Student: The target is a four-helix bundle copper-binding protein from Bacteroidota: MSHQKFQDCIDACSECAVECSHCESECLNEQDVKMLARCIKLNHDCAAICLFAMQAMASGSEFAEKICKLCAEICTACAEECEKHAHMEHCKNCAEACRKCAVECSNMSKLSTVS

The starting design is a 66-residue minibinder: SGRRDRDEFEELEEELERENEEFIRKFEELLREAEEAGDEELAAAIREFIDAKRAYFRRLKALLRS

How does it sit?

Tutor: Its two helices lie along the target's helices. Binder Phe23, Phe27 and Phe49 cover hydrophobic ground around the target's Ile49, Phe52 and Ile74, while salt bridges reach the target's Arg38, Asp45, Lys66 and Glu73. All structures and binding changes here are computed, and none is confirmed by measurement. Each step alters the template, the best design so far; substituted residues are always the binder's, and their partners the target's.

Student: The first step changes asparagine 20 to arginine, leucine 30 to phenylalanine and leucine 60 to proline. Asn20 and Leu60 rest against the target's Lys41, and Leu30 against Lys66 and Ile67. What happens?

Tutor: Predicted affinity falls sharply, and no reliable binding arrangement emerges. Proline probably disrupts the second helix, though the three effects cannot be separated.

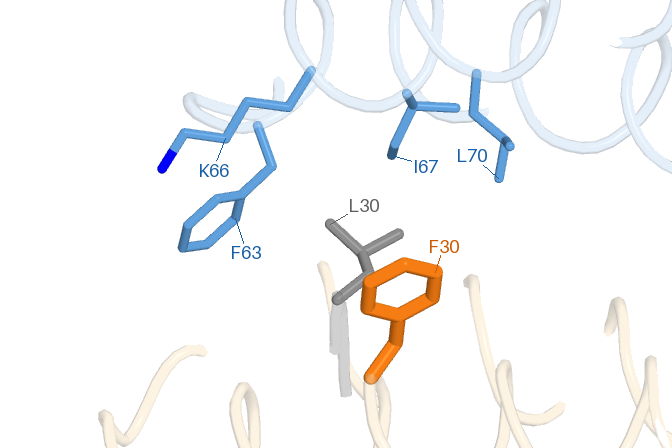
Leucine 30 to phenylalanine near Phe63, Lys66, Ile67 and Leu70, with the old side chain gray, the new one orange and target residues blue. Each close-up shows one of several predicted models, with close polar atoms joined by dashes; only those that persist from model to model count as bonds in the text.

Student: What about phenylalanine 9 to glutamate, glutamate 19 to phenylalanine and leucine 42 to histidine? Phe9 touches the target's Lys34, Glu19 pairs with Arg38, and Leu42 meets Phe63.

Tutor: Predicted binding is much weaker. Glu9 still touches Lys34, Phe19 trades the salt bridge for the target's Lys41 and Leu42, and His42 hydrogen-bonds to Ser61. Binder Glu33 and Ala37 leave Phe63, and binder Asp39 nears the like-charged Glu62. Several of these could contribute.

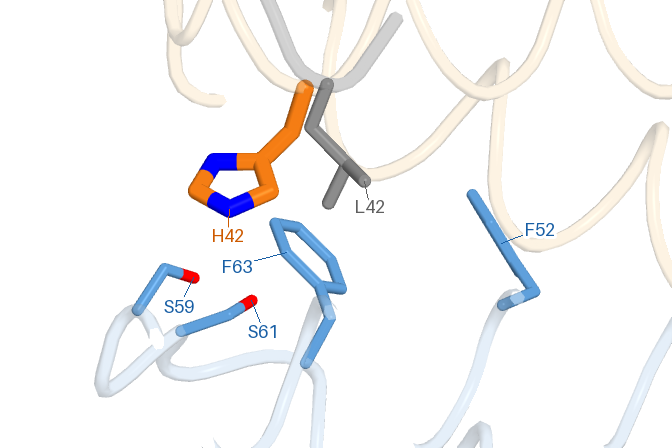
Leucine 42 to histidine near the target's Phe52, Ser61 and Phe63.

Student: And tyrosine 56 to tryptophan? Tyr56 hydrogen-bonds to the target's Glu24 and leans on His44.

Tutor: Predicted affinity is essentially unchanged. Trp56 hydrogen-bonds to both and also reaches Ile40 and Lys41, so the larger ring seems to fit without benefit.

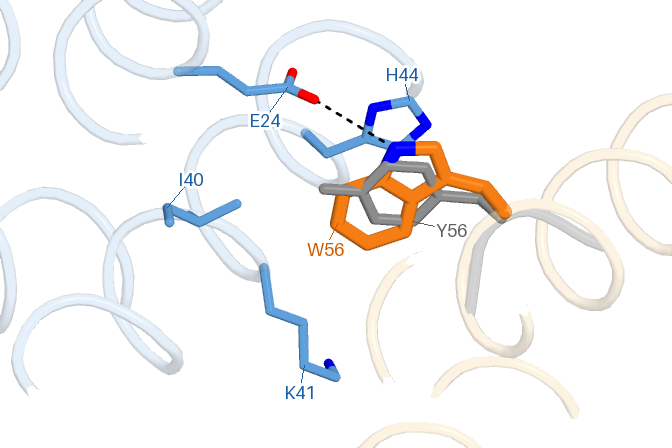
Tyrosine 56 to tryptophan beside the target's Glu24, Ile40, Lys41 and His44.

Student: Next come phenylalanine 9 to tryptophan, lysine 26 to glutamine and glutamate 33 to arginine. Phe9 meets the target's Lys34, Lys26 bridges to Glu73 while touching Leu70, and Glu33 bridges to Lys66 while touching Phe63.

Tutor: This variant underperforms in silico. Trp9 only grazes Lys34, both salt bridges vanish, and Arg33 puts positive charge beside Lys66. Poorer charge matching is a plausible cause.

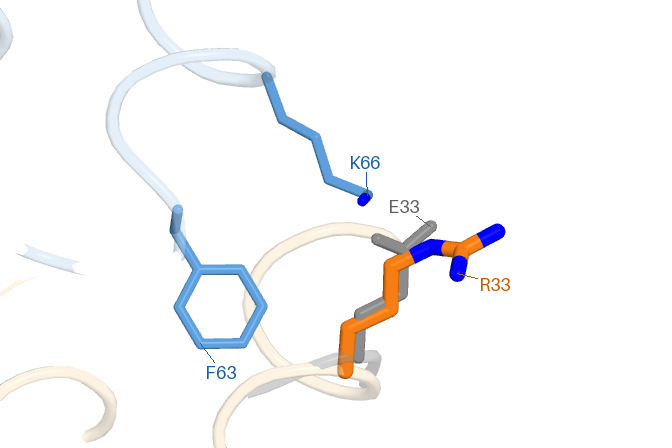
Glutamate 33 to arginine beside the target's Phe63 and Lys66.

Student: Suppose only glutamate 33 changes, to tyrosine, at that same spot by Phe63 and Lys66?

Tutor: That is predicted to weaken binding. Tyr33 lies against both but forms no salt bridge. Since both replacements here lose it, the negative charge probably matters.

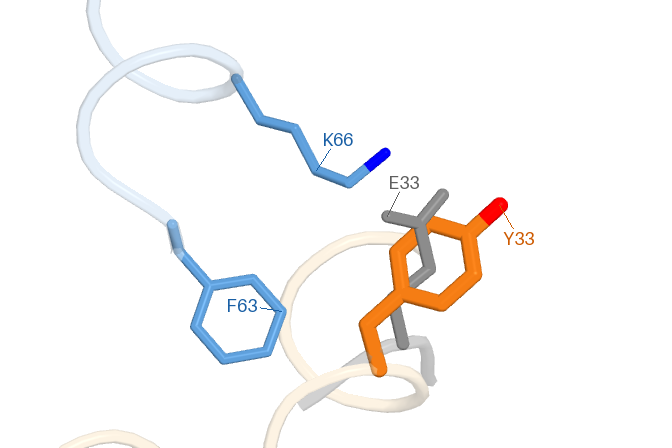
Glutamate 33 to tyrosine beside the target's Phe63 and Lys66.

Student: How about lysine 53 to arginine? Lys53 forms a salt bridge with the target's Asp45.

Tutor: Predicted affinity rises, and this becomes the template. Arg53 keeps the bridge and hydrogen-bonds to His44, probably because its broad guanidinium group can serve two partners. Binder Asn20 also gains a hydrogen bond to Lys41.

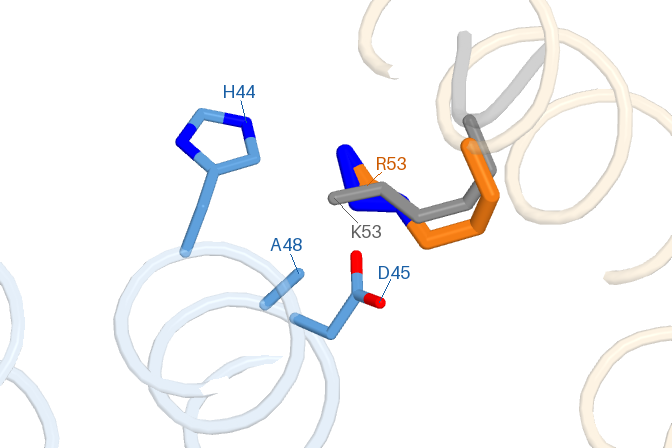
Lysine 53 to arginine near the target's His44, Asp45 and Ala48.

Student: Now take glutamate 15 to aspartate, glutamate 19 to tyrosine and phenylalanine 23 to arginine. Both glutamates pair with the target's Arg38, and Phe23 covers Asp45 and Ile74.

Tutor: Predicted binding is far weaker, with no dependable placement on the target. Putting a charge on partly hydrophobic ground at 23 may be costly, as may disturbing both Arg38 partners.

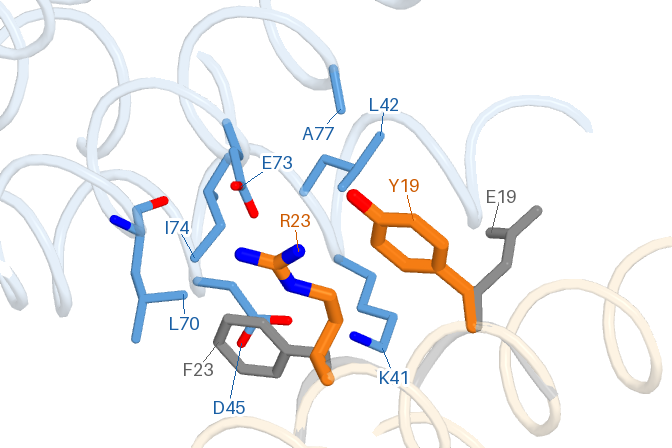
Phenylalanine 23 to arginine and glutamate 19 to tyrosine, overlaid on the earlier design's pose near the target's Lys41, Leu42, Asp45 and Ile74.

Student: What of tyrosine 56 to phenylalanine with leucine 60 to tyrosine? Tyr56 engages the target's Glu24 and His44, and Leu60 touches Ile40 and Lys41.

Tutor: The pair underperforms badly in silico and finds no convincing pose. Phe56 lacks a hydrogen-bonding group, and Tyr60 might push a hydroxyl into a nonpolar spot; either could be responsible.

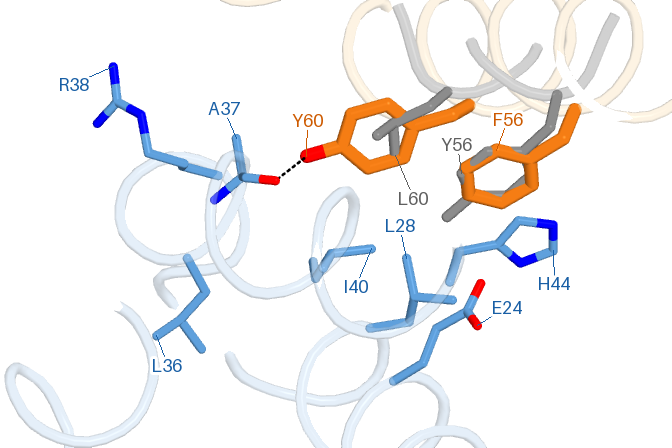
Leucine 60 to tyrosine and tyrosine 56 to phenylalanine near the target's Glu24, Ala37, Ile40 and His44.

Student: From those same contacts, what about tyrosine 56 to tryptophan and leucine 60 to phenylalanine?

Tutor: Predicted affinity holds about level. Trp56 hydrogen-bonds to the target's His44 but not Glu24, and Phe60 settles on Ala37 and Ile40. There appears to be room for both rings.

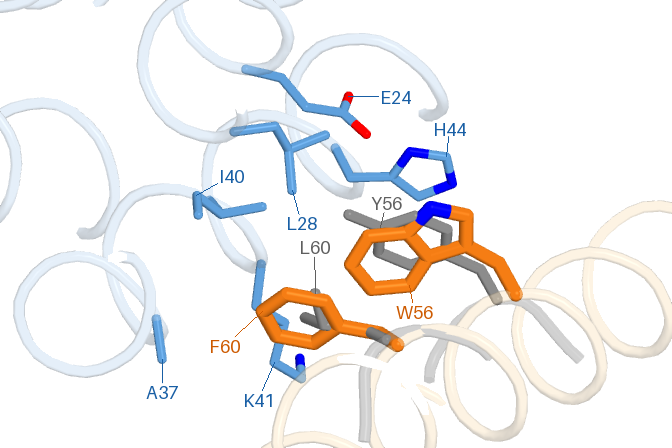
Tyrosine 56 to tryptophan and leucine 60 to phenylalanine near the target's Ala37, Ile40, Lys41 and His44.

Student: And phenylalanine 57 to tryptophan? Phe57 lies against the target's Lys41.

Tutor: Predicted binding stays much the same. Trp57 touches only that lysine, so its extra surface probably goes unused.

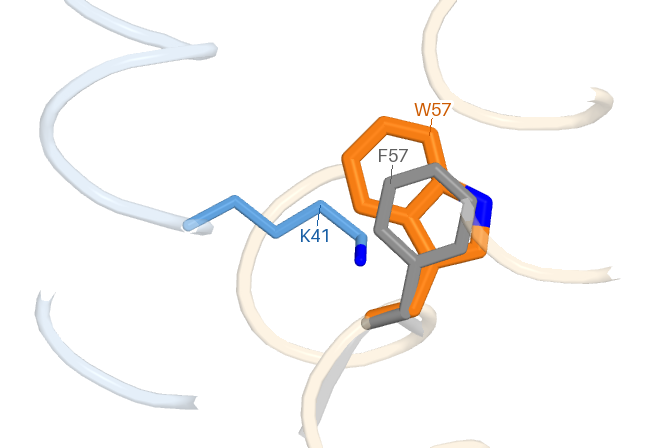
Phenylalanine 57 to tryptophan beside the target's Lys41.

Student: Consider asparagine 20 to glutamine, arginine 53 to glutamine and tyrosine 56 to tryptophan. Asn20 bonds to the target's Lys41, Arg53 to His44 and Asp45, and Tyr56 to Glu24.

Tutor: In silico, it roughly matches the template. Gln20 keeps its hydrogen bond, Gln53 holds His44 but loses the salt bridge, and Trp56 bonds to Glu24 and His44. Gains and losses may cancel.

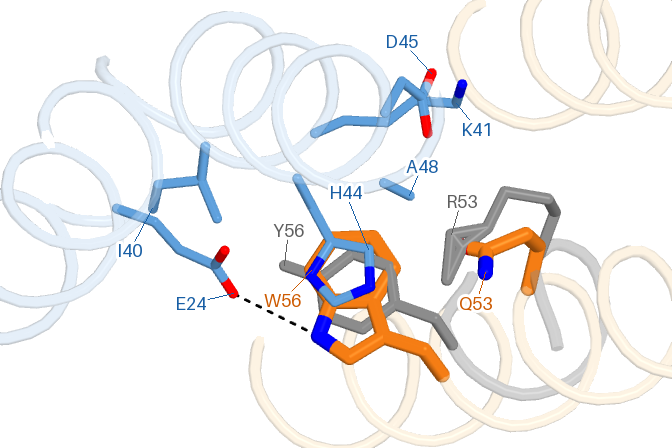
Tyrosine 56 to tryptophan and arginine 53 to glutamine near the target's Glu24, His44 and Asp45.

Student: What if alanine 45 to valine joins arginine 53 to glutamine and tyrosine 56 to asparagine? Ala45 touches the target's Phe52, and the other two span Glu24, His44 and Asp45.

Tutor: Predicted affinity falls steeply. Val45 stays on Phe52, Gln53 hydrogen-bonds to Asp45, and Asn56 touches His44 without reaching Glu24. Gln53 was tolerated before, so suspicion falls on the lost ring at 56 or on valine, which suits helices poorly.

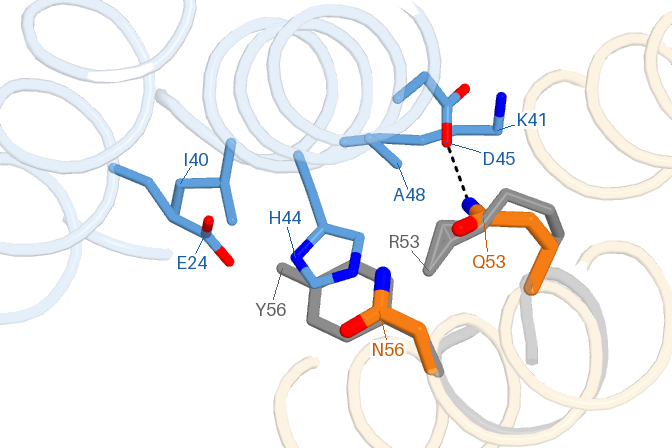
Tyrosine 56 to asparagine and arginine 53 to glutamine near the target's Glu24, His44 and Asp45.

Student: How does glutamate 19 to isoleucine fare alone? Glu19 forms a salt bridge with the target's Arg38.

Tutor: It is predicted to weaken binding greatly. Ile19 merely rests against Arg38, and binder Leu12 loses touch with that arginine. In this template, packing there apparently cannot replace the charge pair.

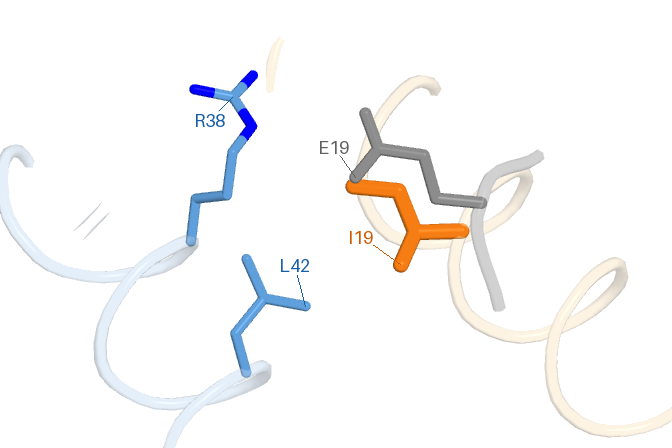
Glutamate 19 to isoleucine near the target's Arg38 and Leu42.

Student: And tyrosine 56 to tryptophan alone, now with Arg53 present? Tyr56 still meets the target's Glu24 and His44.

Tutor: Predicted binding is weaker. Trp56 makes the same contacts as when it was neutral, so they don't explain the difference. Elsewhere, binder Asn20 loses its hydrogen bond to Lys41, which may contribute.

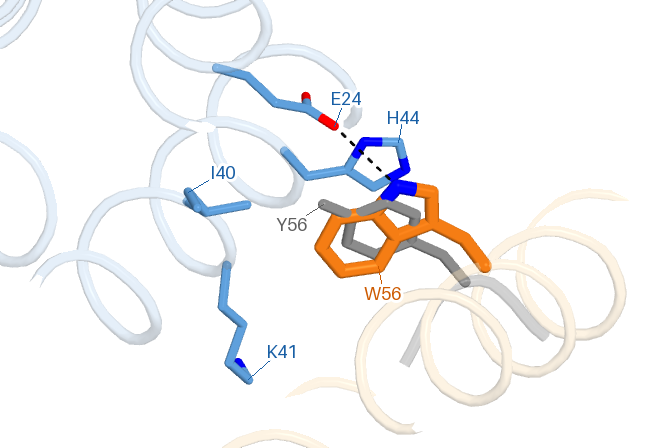
Tyrosine 56 to tryptophan among the target's Glu24, Ile40, Lys41 and His44.

Student: Take phenylalanine 27 to methionine, tyrosine 56 to tryptophan and leucine 60 to phenylalanine. Phe27 touches the target's Ile49 and Leu70, Tyr56 meets Glu24 and His44, and Leu60 meets Ile40 and Lys41.

Tutor: This outperforms the template in silico, and all three substitutions carry forward. Met27 keeps only Leu70, Trp56 covers Ile40, Lys41 and His44, and Phe60 covers Ala37 and Ile40. Those two rings were neutral without Met27, so it seems to tip the balance, perhaps because its flexibility lets binder Phe23 reach Leu70.

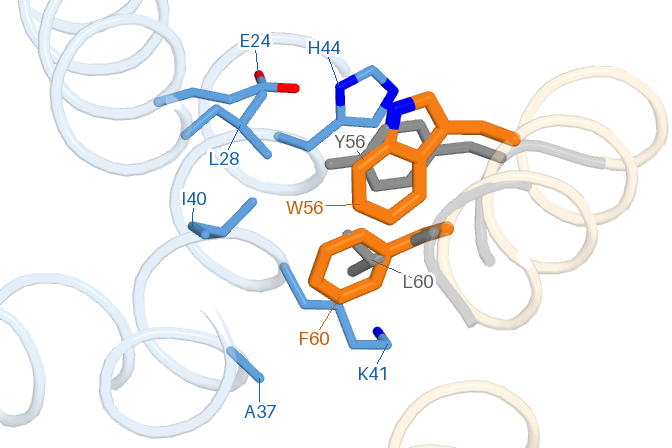
Tyrosine 56 to tryptophan and leucine 60 to phenylalanine beside the target's Ala37, Ile40, Lys41 and His44.

Student: What about glutamate 21 to serine? Glu21 has no lasting contact with the target.

Tutor: Predicted affinity hardly moves. Ser21 makes none either, which probably explains the indifference.

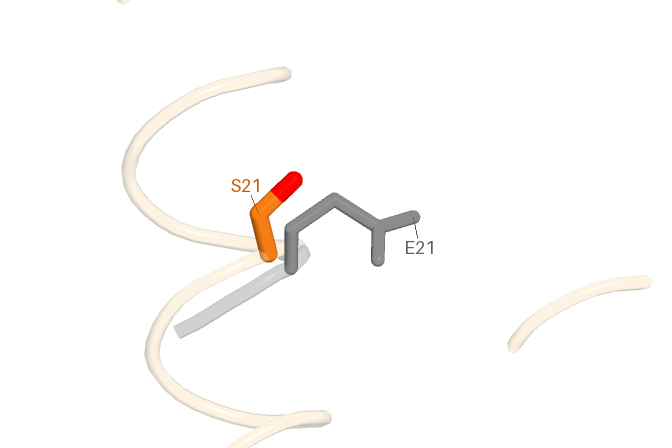
Glutamate 21 to serine, with no target residue close enough to draw.

Student: And phenylalanine 23 to methionine with phenylalanine 49 to leucine? Phe23 covers the target's Asp45, Leu70 and Ile74, and Phe49 covers Ala48, Ile49 and Phe52.

Tutor: Predicted binding is much weaker. Met23 retains only Ile74 and Leu49 only Phe52, while binder Met27 leaves Leu70 and Arg53 loses its bond to His44. The smaller side chains likely underfill the interface's center, though their shares are unknown.

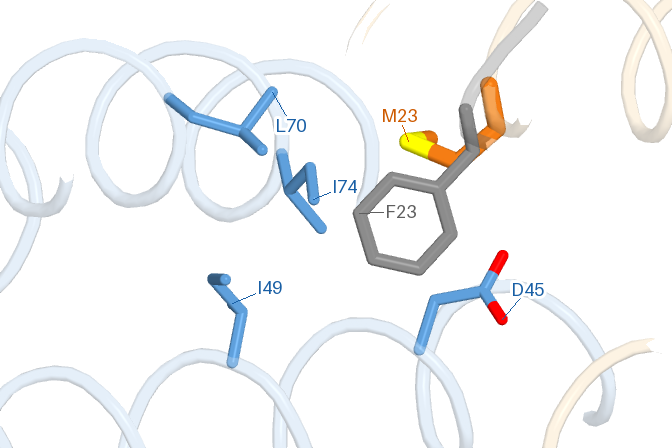
Phenylalanine 23 to methionine near the target's Asp45, Ile49, Leu70 and Ile74.

Student: How about alanine 37 to lysine? The binder's Ala37 touches the target's Phe63.

Tutor: There is no clear change in predicted affinity. Lys37 keeps Phe63 and adds a salt bridge to Glu62, but binder Glu15 loses its bridge to Arg38, possibly offsetting the gain.

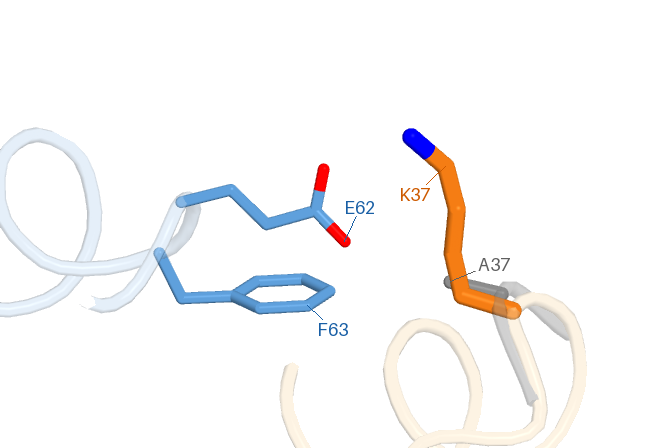
Alanine 37 to lysine beside the target's Glu62 and Phe63.

Student: Then glutamate 13 to isoleucine with glutamate 19 to isoleucine? Glu13 has no stable target contact, and Glu19 pairs with the target's Arg38.

Tutor: Predicted affinity rises, and both are kept. Ile13 stays clear of the target, while Ile19 now lies against Lys41. Binder Leu12, Glu15 and Leu16 gain packing on Lys34, Arg38 and Ala37, respectively, although Arg53 loses its salt bridge. The first helix may seat differently, but the contacts don't fully explain the contrast with Ile19 alone, and the template has also changed since then.

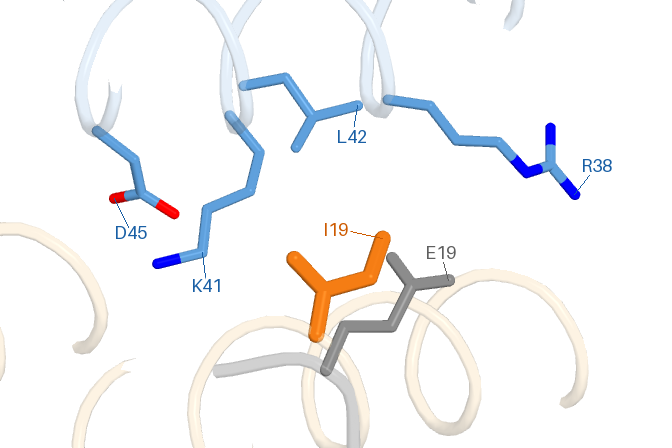
Glutamate 19 to isoleucine near the target's Arg38, Lys41, Leu42 and Asp45.

Student: Which design comes out best overall?

Tutor: That one, carrying Ile13, Ile19, Met27, Arg53, Trp56 and Phe60. Its modelled interface is confident, and its predicted binding is far stronger than the starting design's: SGRRDRDEFEELIEELERINEEFIRKMEELLREAEEAGDEELAAAIREFIDARRAWFRRFKALLRS

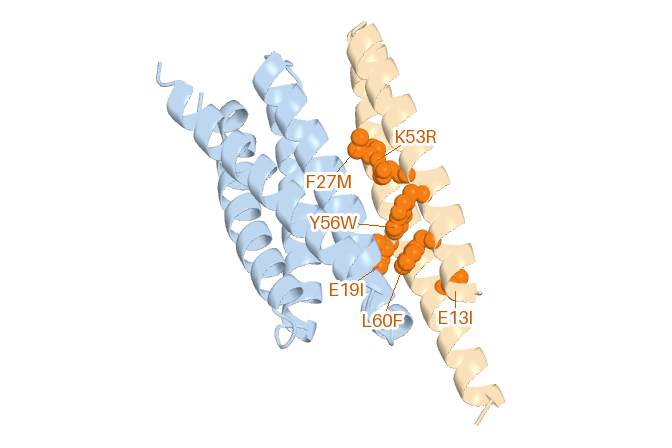
The final complex, with the target pale blue, the binder pale orange and side chains that differ from the start as orange spheres.

Student: So what does this target want from a binder?

Tutor: The predictions favor a hydrophobic center, with binder Phe23 and Phe49 covering the target's Ile49, Phe52, Leu70 and Ile74, and flexible Met27 alongside. Near the target's His44, they favor arginine at 53 and a hydrogen-bonding aromatic at 56; Trp56 and Phe60 come out ahead only with Met27. They favor acid at 33 facing the target's Lys66, and the best design keeps binder Glu15 and Lys26 paired with Arg38 and Glu73. Isoleucine at 19 depends on its surroundings, while the substitutions at 21, 37 and 57 bring little.

The patterns to avoid, mostly inferred from combined substitutions, are proline within a helix, shrinking or charging the central phenylalanines, stripping position 56 of its ring or hydrogen bond, and placing like charges together. Extra contacts alone do not guarantee stronger predicted binding.